Q: What surface of the target does this binder cover?

A: The target is a DUF2508 family protein from Clostridium, possibly just one domain of it. The binder, a 92-residue minibinder, covers a helical face where aromatic and aliphatic side chains lie among charged ones. All structures and outcomes here are computed predictions, with no experimental check.

Q: The target sequence is: MNKKIPGKKSSLSVEQKKLLLAIEEARHEWKQCSEYFDVVSDPKLIDYAIYKEAAAKSRYIYLLMQAKKMDIKINGYDEYLREVNSN

The starting binder is: SLFAIKVARLISNIATEALADSIFFDGKEKELEKIGKELEKLEKEAKKAKDEDDEEALEEIKKELKELAEELFDINPAARKNFGPELKAALN

Predicted structure:
């Protein structure tokens, strides 16, 4: 199962990369909900906008706390961002 | 008025950005999580006070928001530089 050559491994595991992807997706969703709140003018839709943003923010915060549990450091996060943005 | 709701939301979003920074950089996430929970409570209270036209409650919530913003700025000085003038204007 584990036949990897020592020293050839990325600093991020597959599980860490998946979590960082989920974090980026959650942040993007939160920002979209925030933009919706900023442009909503119908009073009947304000409660909906508040609820949507709160839910997206909660998911983002939850995933951030999972990153803390996995001890992902700033260098690992920067490495992930460079990989994603290089494509 | 949506004023107190918009201010509570602004501070909560600033606190969420600071929480993300703290998790990856400086380890103050417990303090920021506490502030975030208090802001969620105040946002609910502001919505209720607005629906009931309770101006006394809205003024009390405004005071509490000012206090939480100062706690946030003490924990994350970059937030004070980036949002301090905007927030000060909004709360006056």

How do they meet?

A: Mostly through the binder's first helix. Its R9, N13 and E17 make polar contacts, while T16, L19, A20, I23 and F24 lie along a largely hydrophobic strip running from target W30 to Y77. The second helix adds salt bridges to target K68 and D47.

Q: Does F24L in the binder compromise recognition of the target?

A: No, predicted recognition improves, and this becomes the working design. F24 sat against target L64, A67, I72 and Y77; the smaller leucine keeps Y77 and reaches L81. Nearby, binder A20 gains target Y60, I23 gains I61 and F25 gains D78, though binder K6, T16 and L19 lose some packing. Removing the ring may let the helix settle more comfortably.

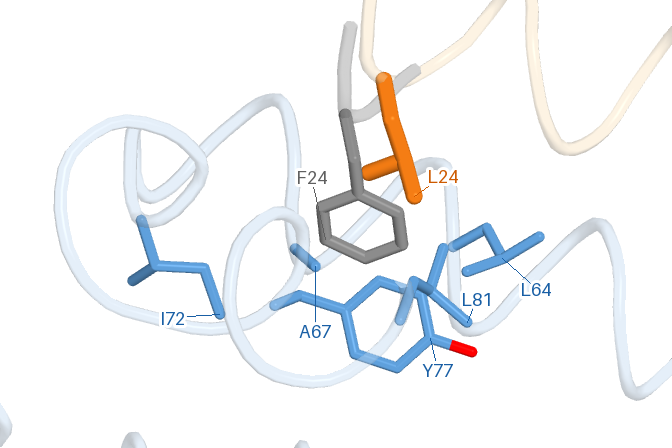
F24L near target L64, Y77 and L81, with the old side chain gray, the new one orange and target residues blue. In every panel, a dashed line is a polar contact in that particular model; the discussion ignores those that don't recur across predictions.

Q: Which direction does binding move with T16I/E86L?

A: Sharply downward in the prediction, with no reliable bound arrangement left. Binder T16, midway along the first helix, nestled against target W30, K57 and I61. E86, in the fourth helix, had no lasting contact. This design cannot separate the two changes.

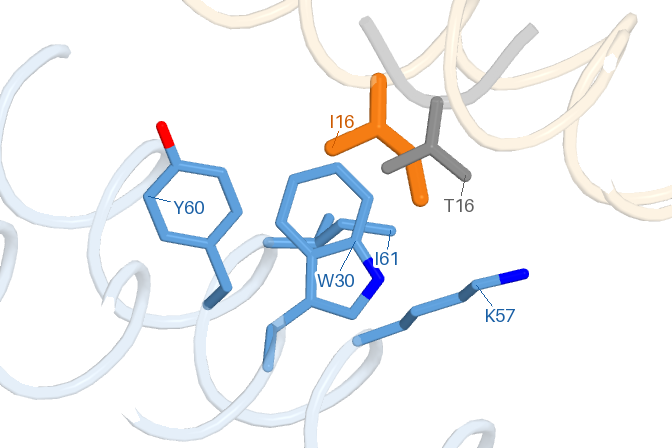
T16I beside target W30, K57, Y60 and I61.

Q: Is E86L alone a favourable change?

A: No, it is predicted to be strongly unfavourable. Neither glutamate nor leucine here touches the target consistently, and binder F25 loses its contact with target D78. The contacts do little to explain so large a drop.

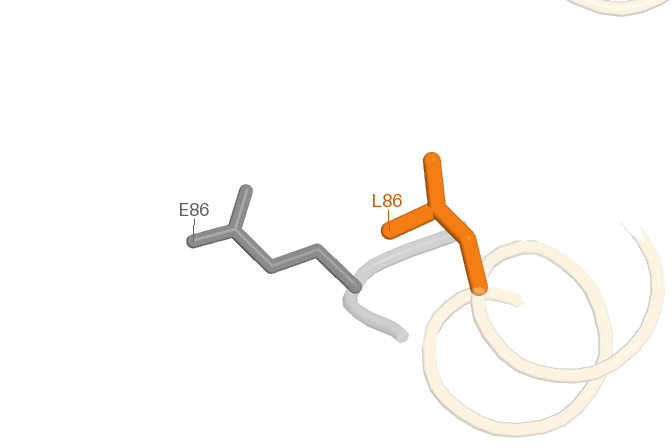
E86L, with the old binder laid onto the new pose and no target residue close enough to draw.

Q: Would swapping the working design for T16I/A78G improve our hit?

A: No, it is a large predicted setback, and the model cannot place the binder with confidence. T16's seat against target W30, K57 and I61 is altered again. Binder A78 had no steady contact, though glycine could loosen its helix. Either change might be responsible.

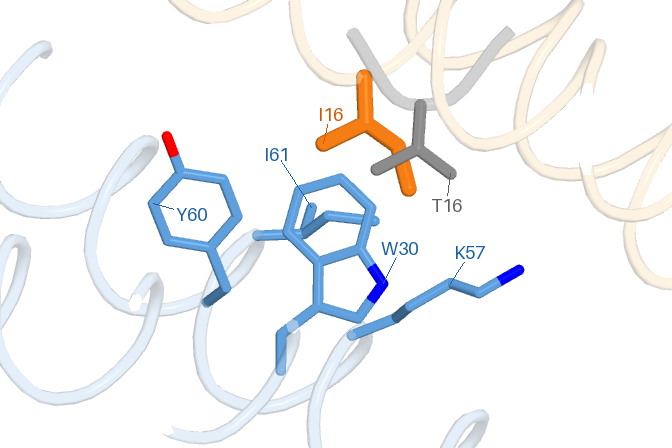
T16I among target W30, K57, Y60 and I61.

Q: Where does L2T/N13A stand relative to the working design?

A: Far behind in predicted binding, with no dependable pose. Binder L2 touched target I46 at the start of the first helix. N13 rested on target W30 and hydrogen-bonded to E53 and K57. Alanine cannot make those side-chain bonds, and threonine offers less greasy surface than leucine, so both losses are plausible causes.

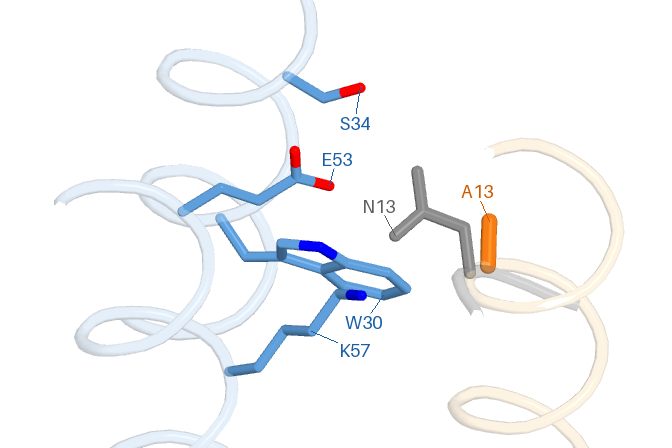
N13A near target W30, S34, E53 and K57.

Q: Characterise the effect of T16A/A20F on binding.

A: Very unfavourable: predicted binding suffers and the docking becomes uncertain. The pair shrinks binder T16, which met target W30, K57 and I61, and puts a ring one turn along, where A20 met target Y60. It may leave a gap at one position and crowd the other.

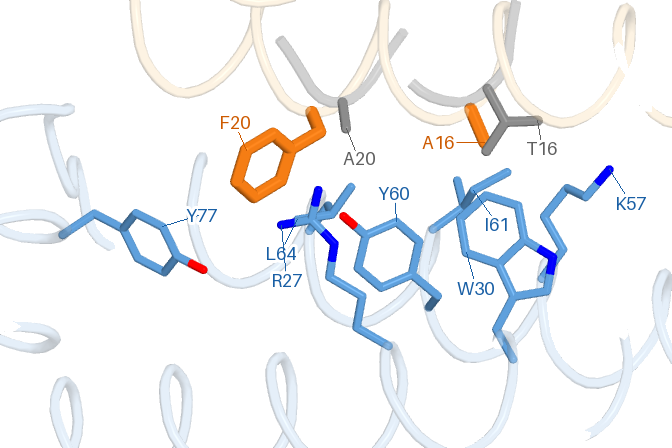
T16A/A20F near target W30, K57, Y60, I61 and L64.

Q: Does T16I by itself compromise recognition?

A: Yes, predicted recognition is badly compromised, with no convincing complex. So this change is enough to account for both earlier pairs containing it. Isoleucine might seem suited to target W30 and I61, but it is larger than threonine and lacks its hydroxyl. The site, which includes target K57, may need threonine's particular size and polarity.

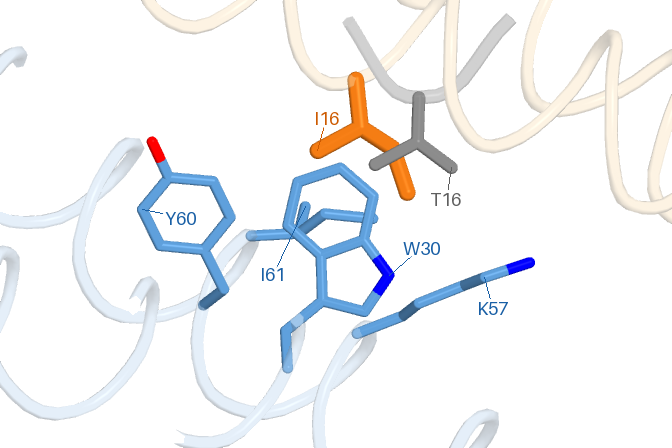
T16I alone, with target W30, K57, Y60 and I61.

Q: Which way does binding move with T16R/F25Y?

A: Steeply downward, according to the model, which finds no settled pose. Arginine brings a long, positive side chain to the spot where T16 touched target K57, inviting crowding and repulsion. Tyrosine adds a hydroxyl to binder F25, which lay against target D78 and R82. The first looks more disruptive, but neither is isolated.

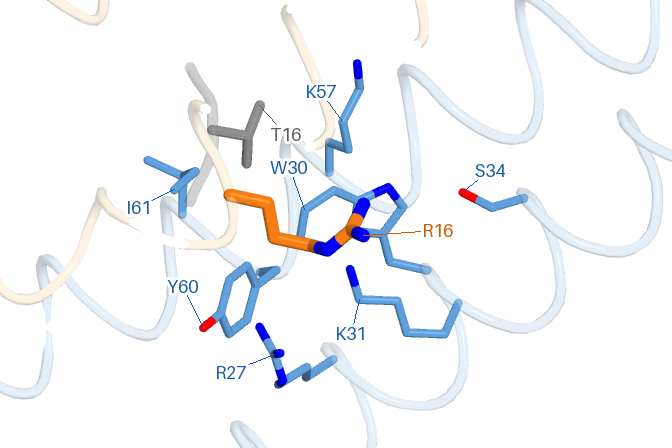
T16R laid onto the earlier design's pose, near target W30, K57, Y60 and I61.

Q: Is I23F a favourable change?

A: No, it is computed to be very unfavourable. Binder I23 fitted against target I61, L64, M65 and K68. Phenylalanine keeps all but I61, yet the binder shifts: its L24 loses target Y77, F25 loses D78, and E43 loses I50. The ring seems too bulky to fit without displacing the rest of the interface.

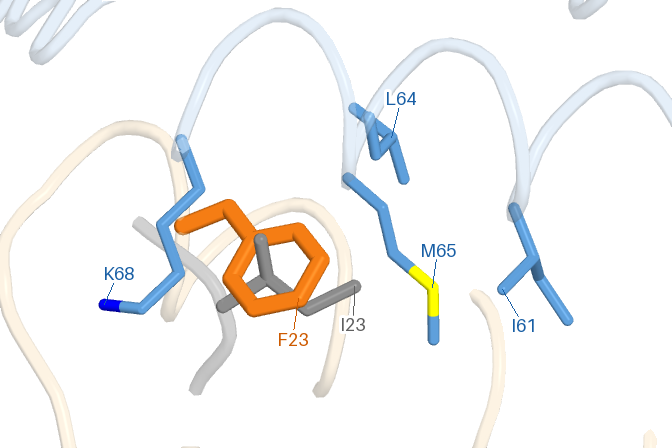
I23F against target I61, L64, M65 and K68.

Q: Would replacing the working design with R9Y/L19V be an improvement?

A: No, the prediction is a major setback, without a trustworthy pose. Binder R9 formed salt bridges with target D38 and E53, lay on F37 and hydrogen-bonded to the S34 backbone. Tyrosine has no charge to offer that acidic patch. Valine also shortens binder L19, which touched target I61, so the blame cannot be assigned to one change.

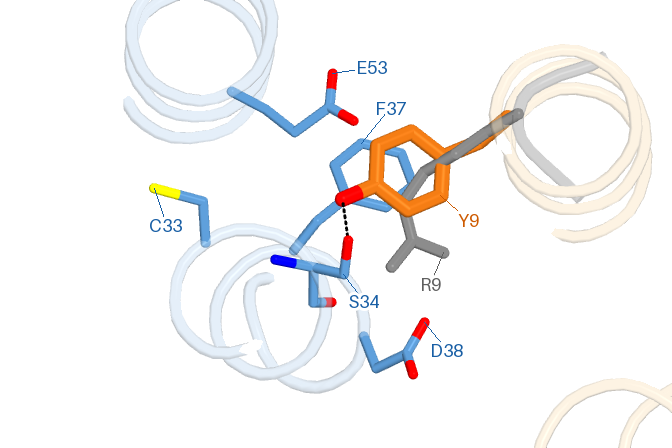
R9Y near target S34, F37, D38 and E53.

Q: Where does L24M/E29M stand against the working design?

A: A long way behind in the model, and its placement is unresolved. Binder L24 rested on target Y77 and L81, and methionine is a more flexible substitute. At binder E29, in the second helix, methionine removes the charge that paired with target K68. Either could matter.

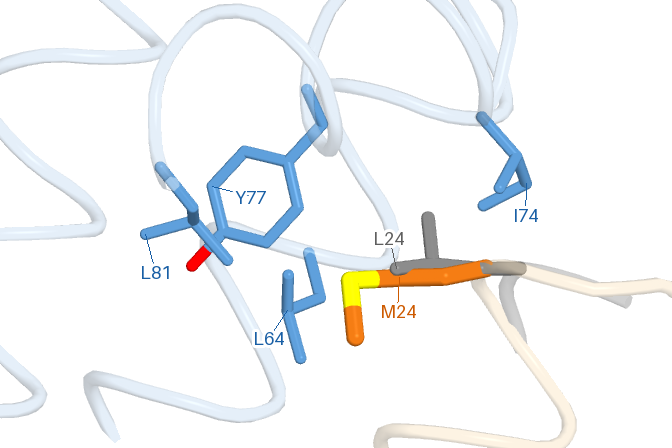
L24M near target L64, I74, Y77 and L81.

Q: Characterise the effect of F25L/E29Q.

A: Strongly unfavourable: expected binding falls, and no clear binding mode emerges. Leucine replaces the flat ring that lay against target D78 and R82. Glutamine keeps roughly the shape of binder E29 but cannot form its salt bridge with target K68. Both designs that neutralise E29 fare badly, though each carries another change.

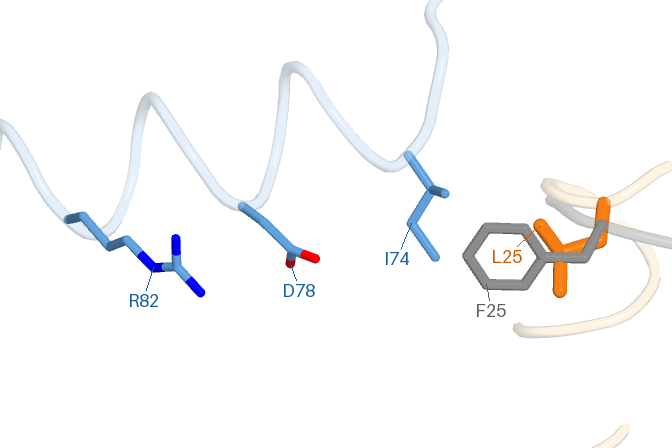
F25L beside target I74, D78 and R82.

Q: Does L19E/F25D compromise recognition?

A: Yes, severely in the prediction, leaving the binder's position undetermined. Glutamate puts a charge where binder L19 met the hydrophobic target I61. Aspartate at binder position 25 could in principle pair with target R82, but it removes the ring and brings a like charge near target D78. Their separate effects are unknown.

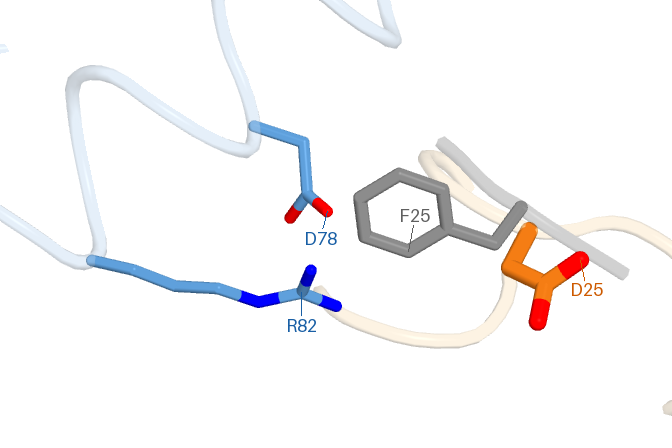
F25D beside target D78 and R82.

Q: Which direction does binding move with E33K?

A: Downward in the prediction, though less than with the other setbacks so far. Binder E33, in the second helix, only grazed target M65. Lysine makes no consistent contact, and binder L24 loses target Y77. A positive charge may be less welcome in the region of target K68, but the contacts do not establish that.

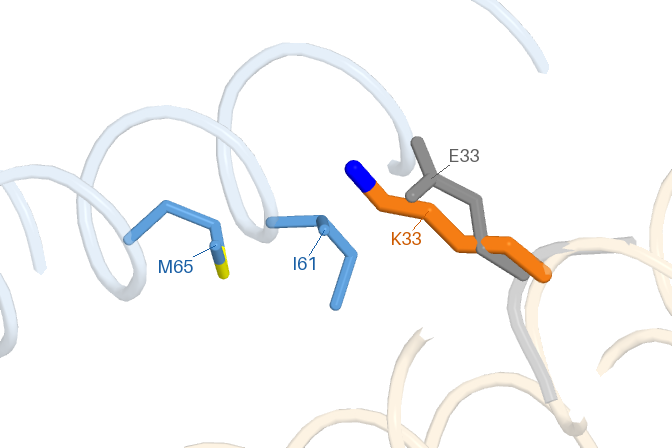
E33K near target I61 and M65.

Q: Is L19I/E86L a favourable change?

A: Yes, it is predicted to be favourable, and the pair is carried forward as the working design. Binder I19 touches target I61 just as leucine did, and L86 still has no regular contact. Since E86L alone was much worse, L19I makes the difference when L86 is present, perhaps through a better-fitting branch. L19I is not assessed alone, however, and the contacts do not explain the reversal.

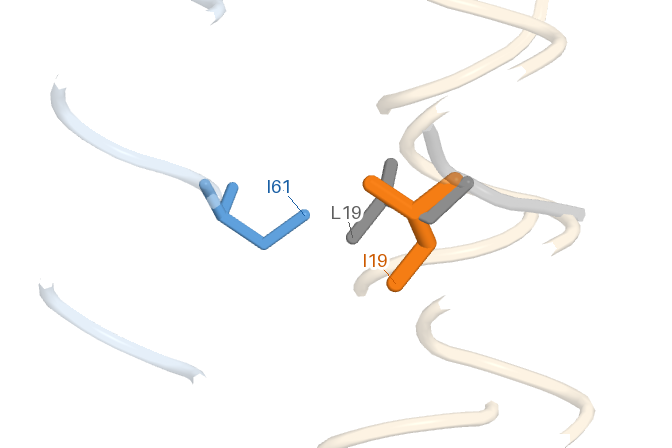
L19I against target I61.

Q: Would swapping this working design for its A20I/A78G variant improve our hit?

A: No, that is a large modelled setback. Binder A20 touched only target Y60; isoleucine also reaches W30 and L64, while binder G78 brushes target S86. But the binder moves. Its N13 loses target W30 and the hydrogen bond to E53, and its E17 loses the salt bridge to R27. Extra bulk may lever the helix off these polar contacts, although the glycine could contribute.

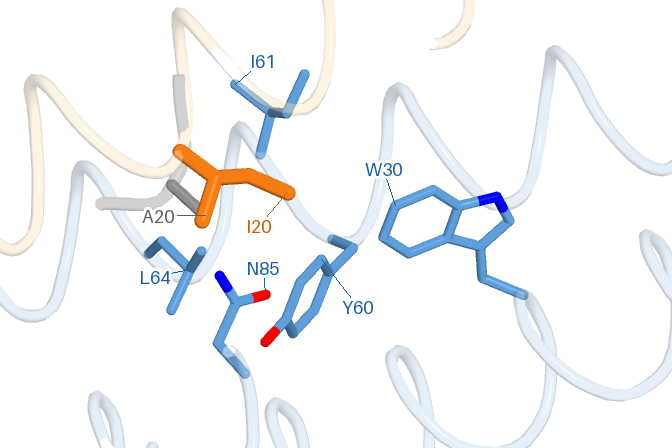
A20I among target W30, Y60, I61 and L64.

Q: Which design is best overall?

A: The one carrying L19I/F24L/E86L. Its predicted binding is far better than the starting binder's, and its interface is modelled with confidence.

Its sequence is: SLFAIKVARLISNIATEAIADSILFDGKEKELEKIGKELEKLEKEAKKAKDEDDEEALEEIKKELKELAEELFDINPAARKNFGPLLKAALN

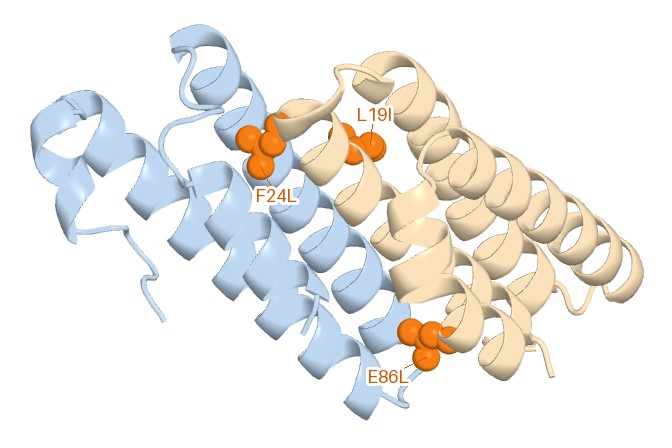
The whole final complex, with the target pale blue, the binder pale orange and side chains that differ from the start as orange spheres.

Q: What does this target want from a binder?

A: The predictions favour a closely fitted first helix, with modest side chains on the hydrophobic strip. That means threonine at binder 16 against target W30, K57 and I61, isoleucine at 19 against I61, and isoleucine at 23 against I61, L64, M65 and K68. Leucine is preferred to phenylalanine at 24, where it ends up against target D78 and L81. The best design also keeps a small alanine at 20 against target Y60 and a ring at 25 against D78 and R82, though those positions are only changed in pairs.

Around that strip, the best model has matching polar groups. Binder R9 pairs with target D38 and E53, S12 hydrogen-bonds to K57, and N13 to E53 and K57. Binder E17 pairs with target R27 and K31, D21 with R82, E29 with K68, and K47 with D47. None of these is tested by a single change, so their individual importance is an inference.

The predictions argue against added bulk at binder 16 and 23, and probably 20, against lysine at 33, and against E86L without L19I. They also suggest leaving the salt bridges intact and being wary of a larger side chain that gains local contacts while shifting the whole helix.